Student: Which part of the CARD domain-containing protein from Mastacembelus armatus does this nanobody cover? I have both sequences, numbered straight along each chain.
Target: MYVFLILTDQTSWAQFVQDVSEQVLNQLLDSLLQQGVINQEEMESARAETRADRARAVIDTVRRKGTEASSVLIDSLCQLDPHVFQNLGPDVK
Starting nanobody: QVQLVESGGGLVQAGGTLKLSCAASGSTSGILQMAWYRQAPGKQRELVASITFLGRTNYADSVKGRFTISKDNAENTLYLRMNSLKPEDTAVYYCKAFSVEDSRFYNYWGQGTQVTVSS

Modelled complex:
Amino acid sequence: MYVFLILTDQTSWAQFVQDVSEQVLNQLLDSLLQQGVINQEEMESARAETRADRARAVIDTVRRKGTEASSVLIDSLCQLDPHVFQNLGPDVK
Amino acid sequence: QVQLVESGGGLVQAGGTLKLSCAASGSTSGILQMAWYRQAPGKQRELVASITFLGRTNYADSVKGRFTISKDNAENTLYLRMNSLKPEDTAVYYCKAFSVEDSRFYNYWGQGTQVTVSS
């Protein structure tokens, strides 16, 4: 598995933070809680934030939990919004 | 950096089957998701199917039940098996890889392969 600090670069997630809808973000949090990536306290702490800060909080929390957690985040985002990755990096021909 | 080369396109009669392949080479260890997109003349490029590092798949409603995306991790090859083809499936099909390199995300694209479905 080639997962490392790929999800730890906050600038790489800036577009996600700006663009993610409230609905997708809340569904993401529910999915991460259900899969055991975040606990109830982390969920409640994130939900206390406004949308953009909630997005930052979930990214930061998962990033600090390492490789497996970060992979689940990517997988969950793909299911909830299959187009999310278009905005996270440039197109390379 | 990643290079993607599609193959398997061609002309087929409606109701027919094709299998597209996309060979990935280069720095493939950072690939988190791969997808097939298609673009018909005068239309916007649209997602057809995607598959994540963990194997989760997504399909456009227009192809669900007819197309199957899969990958061979040992050969770094993405596939799209297209059954029950319709003239509306006529398009250039592009392979796409979402990758991380040096803590940055990239979307790599192939050059495309033409699929033409005659009625």

Tutor: It covers a mostly greasy surface on the target's helices, including Trp13, Ile74 and Phe85, with Leu88 in the loop beyond. Acidic Glu68 and Asp75 lie to one side, and the tail from Gly89 to Val92 runs along the binder's CDR3. All structures and outcomes here are computed, not measured in a laboratory.

Student: Trial 1 is R56S/Y108F, in CDR2 and CDR3, and the reference is the starting design. Is its predicted binding stronger or weaker?

Tutor: Stronger, by prediction, so it becomes the reference. The binder's Arg56 had a salt bridge with the target's Asp75 and a hydrogen bond to Gln79. Ser56 hydrogen-bonds to both. Phe108 rests on the target's Val92, as Tyr108 did. A small polar side chain seems to be enough at 56, but the contacts don't show which mutation helps.

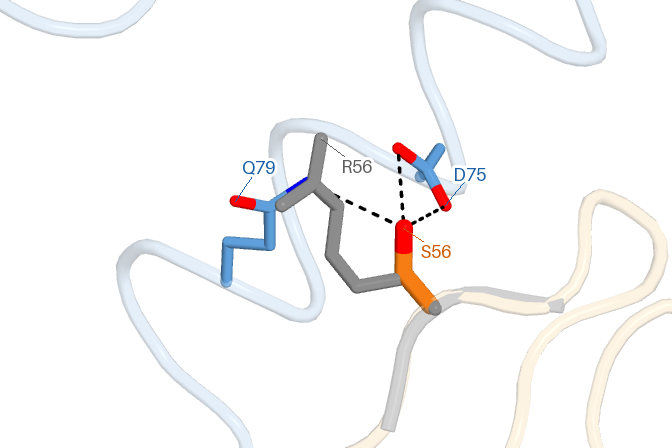
Mutation R56S, with the old side chain in gray, the new one in orange and the target's Asp75 and Gln79 in blue. Each close-up shows one of several predicted models, with close polar atoms joined by dashes; the description keeps to bonds found in a majority of the models.

Student: Trial 2 is G30F/L54R/N58T, one mutation in CDR1 and two in CDR2. Would it help or hurt the predicted interaction?

Tutor: Help, according to the prediction, and the variant is the new reference. Leu54 of the binder lay against the target's Ser71, Val72 and Asp75; Arg54 forms salt bridges with Glu68 and Asp75. Phe30 gains contact with the target's Phe4, while Thr58 trades Asn58's hydrogen bond to the backbone of Cys78 for contacts with Cys78, Gln79 and Pro82. Positive charge beside two acids is a plausible reason, though three mutations share the credit.

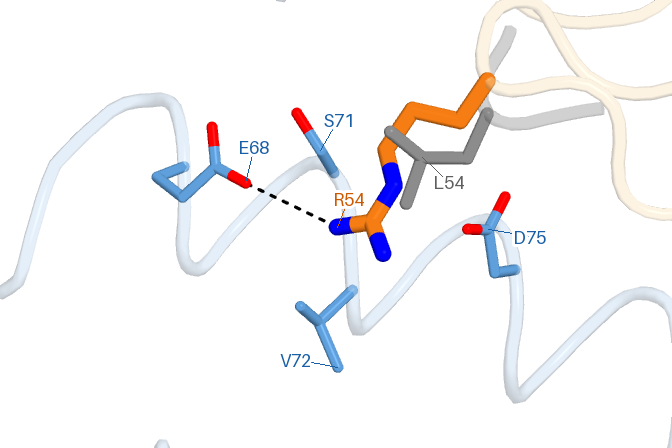
Mutation L54R beside the target's Glu68, Ser71, Val72 and Asp75.

Student: Trial 3 is T58N/F98R, in CDR2 and CDR3. I need a binder predicted to be at least as good as the reference. Does this clear the bar?

Tutor: No, it falls far short in the prediction, and the reference stays. The binder's Phe98 sat against the target's Phe85 and Leu88. Arg98 gives that up for contact with Gln86 and hydrogen bonds to the backbone of Phe85, Gln86 and Leu88. Asn58 regains its bond to the backbone of Cys78. Perhaps a charged side chain suits this greasy spot poorly, despite its new hydrogen bonds.

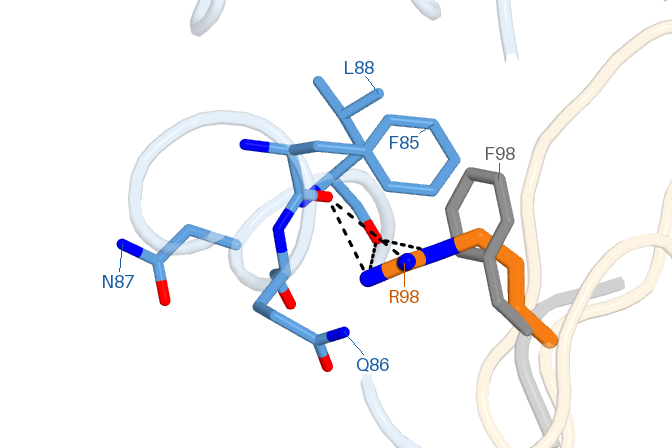
Mutation F98R near the target's Phe85, Gln86, Asn87 and Leu88.

Student: Trial 4 is F98Y/F108V, both in CDR3. Stronger or weaker predicted binding?

Tutor: Much weaker, as predicted, so the reference is unchanged. Tyr98 of the binder still touches the target's Phe85 but loses Leu88, and Val108 hardly reaches Val92, where Phe108 had rested. Valine's smaller size may explain the second loss. The two effects can't be separated.

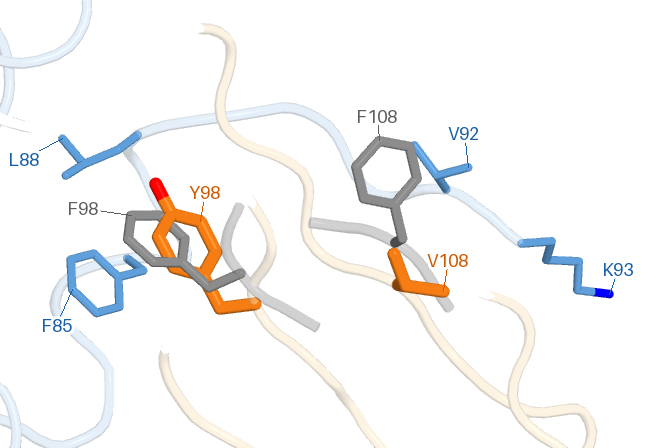
Mutations F98Y and F108V near the target's Phe85, Leu88, Val92 and Lys93.

Student: Trial 5 is Q33R/F98Y, in CDR1 and CDR3. Does it help or hurt, by prediction?

Tutor: It hurts badly in the prediction, and the reference holds. Yet Arg33 of the binder keeps Gln33's contact with the target's Phe85, adds Cys78 and hydrogen-bonds to the backbone of Pro82. Tyr98 still meets Phe85 and Leu88. These contacts don't explain the drop.

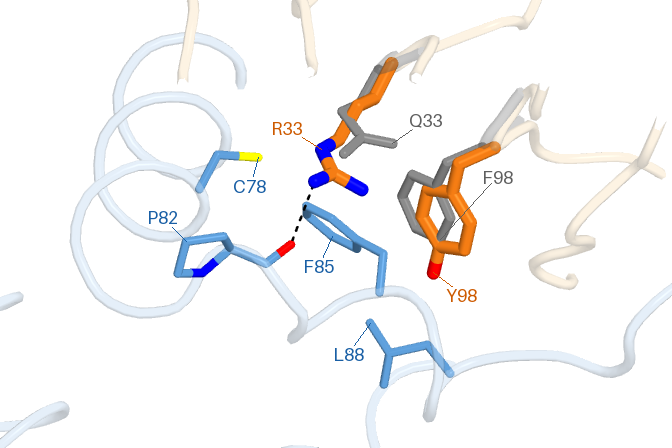
Mutations Q33R and F98Y near the target's Cys78, Pro82, Phe85 and Leu88.

Student: Trial 6 is S50A/F105G, in CDR2 and CDR3. Is it predicted to be at least as good as the reference?

Tutor: No, the prediction puts it below the reference, which stays. The binder's Phe105 filled a pocket lined by the target's Leu5, Thr8, Ser12, Trp13 and Leu88. Gly105 has no side chain to fill it and leaves only marginal contacts, a likely reason for the loss. Position 50 is at the edge of the interface before and after, near Cys78 and then Pro82.

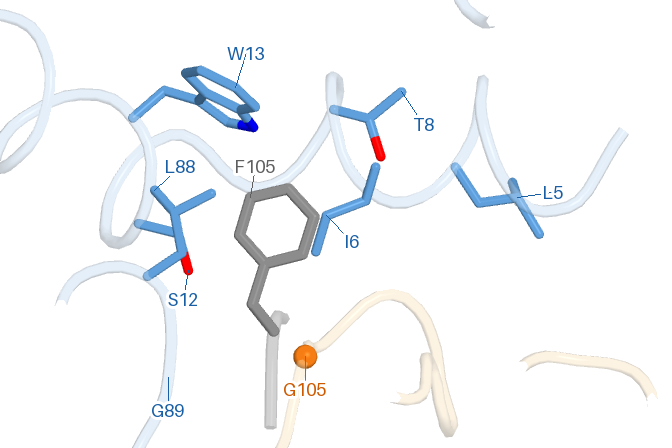
Mutation F105G near the target's Leu5, Ile6, Thr8, Ser12, Trp13, Leu88 and Gly89.

Student: Trial 7 is R54L/F98Y, in CDR2 and CDR3. Stronger or weaker?

Tutor: Far weaker, the prediction says, and the reference remains. In the reference, the binder's Arg54 bridges the target's Glu68 and Asp75, and Phe98 lies on Phe85 and Leu88. The variant's modelled placement is too uncertain to read new contacts from. Leucine can't form those salt bridges, which may matter, but Tyr98 came with it.

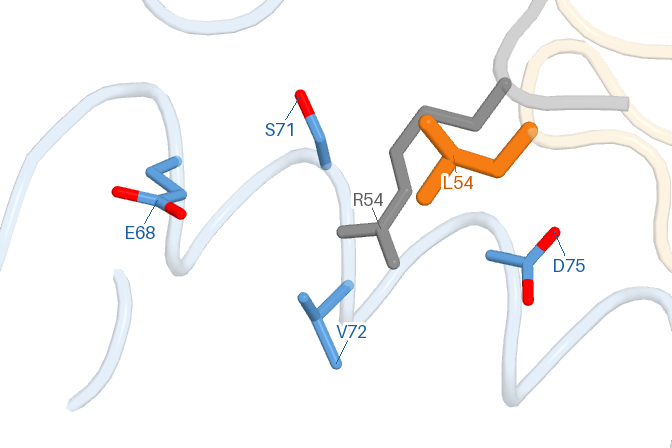
Mutation R54L beside the target's Glu68, Ser71, Val72 and Asp75.

Student: Trial 8 is T58S/Y106E/F108I, one mutation in CDR2 and two in CDR3. Would it help or hurt the predicted interaction?

Tutor: Hurt, and severely, by prediction; the reference is kept. The binder shifts on the target, and all three positions lose their steady contacts: 58 with Cys78, Gln79 and Pro82, 106 with Pro90 and Val92, and 108 with Val92. Losing two aromatic side chains beside the target's tail may contribute, but no single mutation can be blamed.

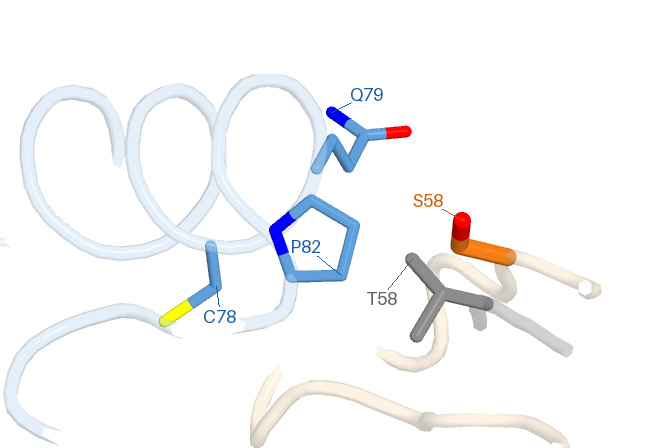
Mutation T58S near the target's Cys78, Gln79 and Pro82.

Student: Trial 9 is Q33S/F98L, in CDR1 and CDR3. Does it clear the bar set by the reference?

Tutor: Yes, and it is predicted to surpass it, so it becomes the reference. Leu98 of the binder keeps Phe98's contact with the target's Phe85 but not the one with Leu88. Ser33 still touches Phe85 and gains a hydrogen bond to Gln86. Leucine may suit the spot by being greasy yet smaller, though the pair shares the credit.

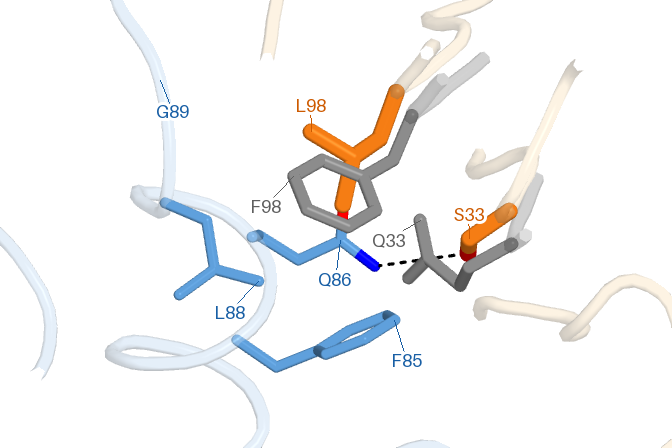
Mutations F98L and Q33S near the target's Phe85, Gln86, Leu88 and Gly89.

Student: Trial 10 is L98Y/R104S, both in CDR3. Stronger or weaker predicted binding?

Tutor: Much weaker, in the prediction, so the reference stands. Tyr98 of the binder touches the target's Phe85 and Gln86 and hydrogen-bonds to the backbone of Phe85, but the whole binder shifts. Ser104 loses Arg104's slight contact with Thr11 and Ser12. Tyrosine's extra bulk and polarity may fit poorly where leucine sat.

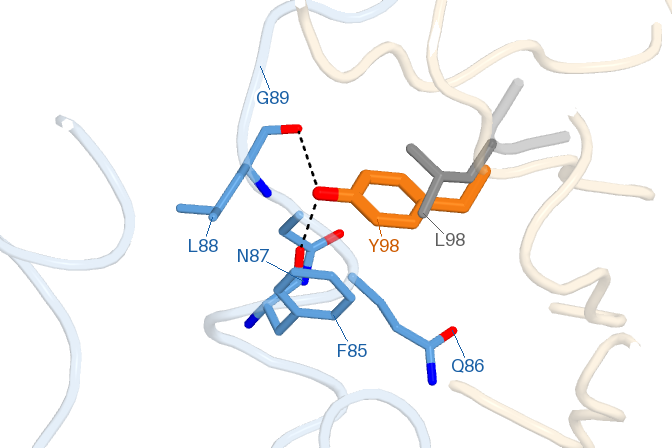
Mutation L98Y near the target's Phe85, Gln86, Asn87, Leu88 and Gly89.

Student: Trial 11 is R54I/L98Y, in CDR2 and CDR3. Help or hurt?

Tutor: Hurt, by a wide predicted margin, and the reference is unchanged. The model can't place this variant reliably, so only the old contacts are known: the binder's Arg54 with the target's Glu68, Ser71 and Asp75, and Leu98 with Phe85. Isoleucine lacks the charge to pair with those acids, but Tyr98 again clouds the reading.

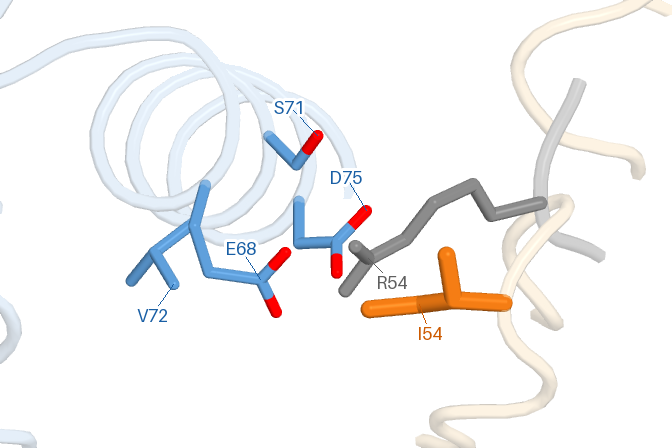
Mutation R54I beside the target's Glu68, Ser71, Val72 and Asp75.

Student: Trial 12 is T52I/N107S, in CDR2 and CDR3. Is it predicted to be at least as good as the reference?

Tutor: Yes, it roughly matches it in the prediction, but it isn't carried forward. Ile52 of the binder loses Thr52's hydrogen bond to the target's Asp75 but still touches Asp75, Cys78 and Phe85. Ser107 keeps Asn107's hydrogen bond to the backbone of Gly89 and drops the one to Gln86. Backbone pairing with Pro90 and Val92 survives, which may be why little changes.

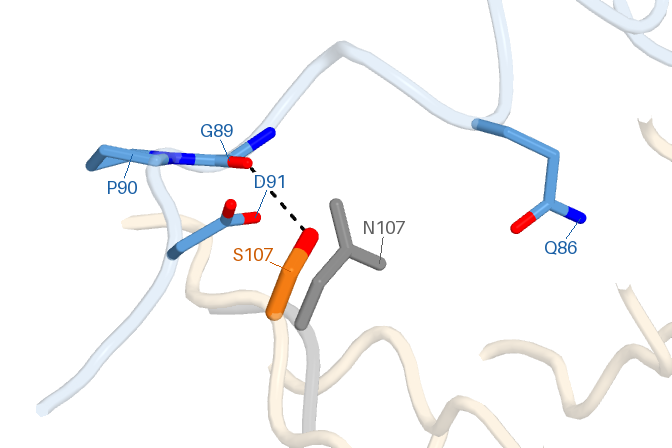
Mutation N107S near the target's Gln86, Gly89, Pro90 and Asp91.

Student: Trial 13 is T52R/L98R/R104I, one mutation in CDR2 and two in CDR3. Stronger or weaker?

Tutor: Far weaker, by prediction, and the reference stays. No trustworthy placement emerges, so the new contacts are unknown. Before, the binder's Thr52 bonded to the target's Asp75, and Leu98 lay on Phe85. Arginine at 98 puts charge where a greasy side chain had been, a possible cause among three mutations.

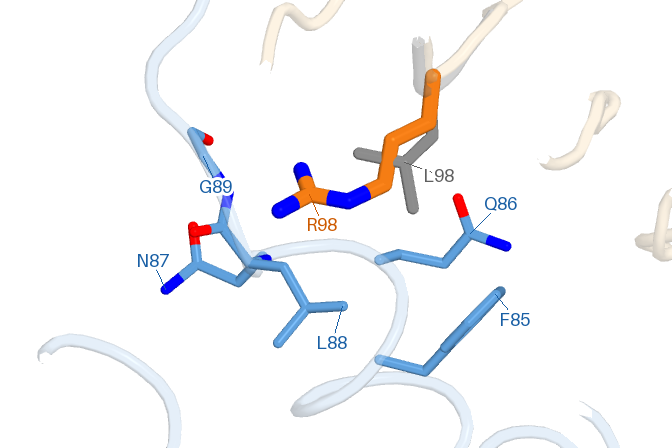
Mutation L98R, laid onto the earlier design's pose, near the target's Phe85, Gln86, Asn87, Leu88 and Gly89.

Student: Trial 14 is F30Y/A35T/N107G, two mutations in CDR1 and one in CDR3. Help or hurt the predicted interaction?

Tutor: Neither, really; it is predicted to be about equal, and the reference is kept. Tyr30 of the binder moves from the target's Met1 to Tyr2, and Thr35 gains a hydrogen bond to Gln86. Gly107 loses Asn107's side-chain bonds but keeps the backbone pairing with Pro90 and Val92. Gains and losses may cancel out.

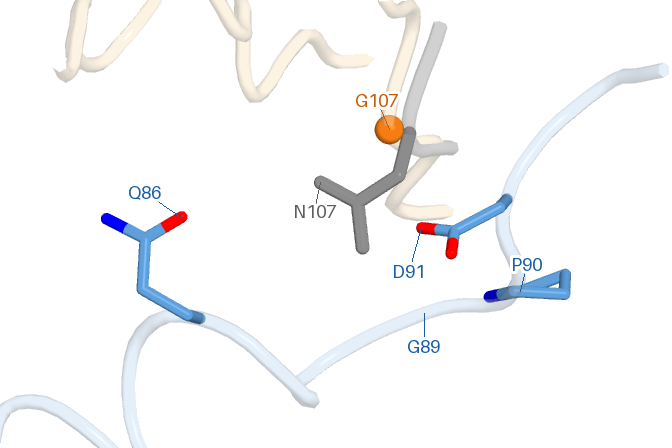
Mutation N107G near the target's Gln86, Gly89, Pro90 and Asp91.

Student: Trial 15 is F30N/Y106E/F108Y, one mutation in CDR1 and two in CDR3. Does it clear the bar?

Tutor: Yes, it about matches the reference by prediction, though it doesn't replace it. Asn30 of the binder gives up Phe30's contact with the target's Met1. Glu106 loses Pro90 but stays on Val92, and Tyr108 rests on Val92 as Phe108 did. Keeping an aromatic ring at 108 may help hold the tail.

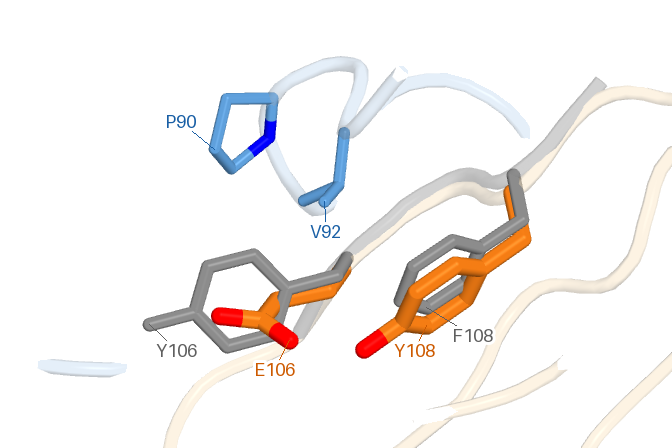
Mutations Y106E and F108Y near the target's Pro90 and Val92.

Student: Trial 16 is L32F/S56Y, in CDR1 and CDR2. Stronger or weaker predicted binding?

Tutor: Much weaker, on the prediction, so the reference remains. Phe32 of the binder keeps Leu32's contact with the target's Ile74 but loses Phe85. Tyr56 touches Asp75, Cys78 and Gln79 but loses Ser56's hydrogen bond to Gln79. Both new side chains are larger and may crowd the interface; which one matters more is unclear.

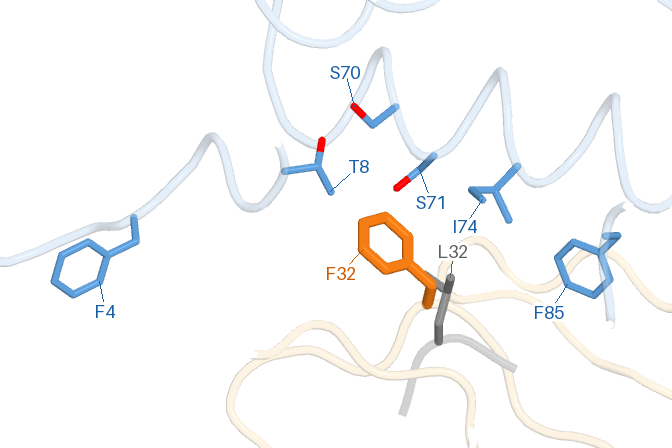
Mutation L32F near the target's Phe4, Thr8, Ser70, Ser71, Ile74 and Phe85.

Student: Trial 17 is F30V/F105Q, in CDR1 and CDR3. Would it help or hurt?

Tutor: Hurt, with a large predicted loss, and the reference holds. Gln105 of the binder keeps the target's Ser12 but loses Trp13 and Leu88, which Phe105 had covered. Val30 swaps Met1 for Val3 and Phe4. A polar side chain in a greasy pocket is a likely cause, though position 30 changed too.

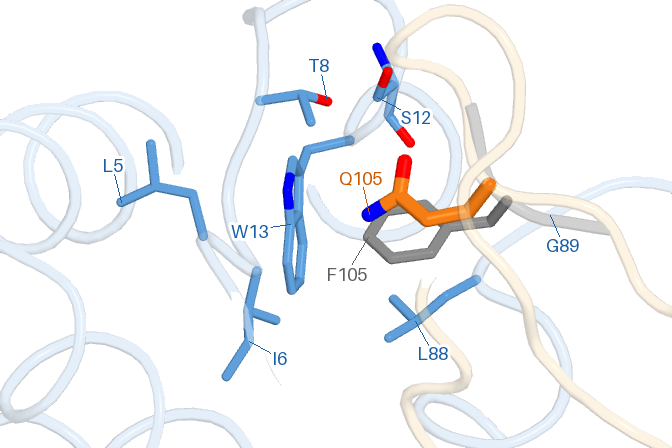
Mutation F105Q near the target's Leu5, Ile6, Thr8, Ser12, Trp13, Leu88 and Gly89.

Student: Which design is the overall best, then?

Tutor: The trial 9 variant, predicted to bind far better than the starting design.
Best design: QVQLVESGGGLVQAGGTLKLSCAASGSTSFILSMAWYRQAPGKQRELVASITFRGSTTYADSVKGRFTISKDNAENTLYLRMNSLKPEDTAVYYCKALSVEDSRFYNFWGQGTQVTVSS

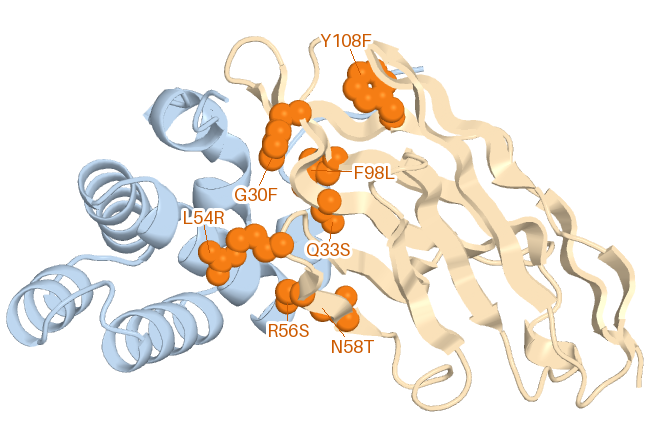
The whole complex, target in pale blue and binder in pale orange, with side chains that differ from the start shown as orange spheres.

Student: So what does this target want from a binder?

Tutor: The predictions favor a greasy CDR3 core. Position 105 wants phenylalanine against the target's Trp13 and Leu88; glycine and glutamine both came with losses. Position 98 favors leucine on Phe85. Tyrosine and arginine there ended far worse every time, though always with other mutations.

In CDR2, arginine at 54 suits the target's Glu68 and Asp75. Leucine and isoleucine fared far worse, but only alongside Tyr98, so that lesson is tentative. Small, polar serine works at 56, while tyrosine is suspect. Position 52 accepts threonine or isoleucine.

Along the target's tail, an aromatic residue at 108 looks safer than valine or isoleucine, and backbone pairing at 107 seems to matter more than its side chain. Position 30 looks forgiving: phenylalanine, tyrosine and asparagine score alike in combination. Above all, avoid putting charge or extra polarity against Phe85, or emptying the pocket beside Trp13.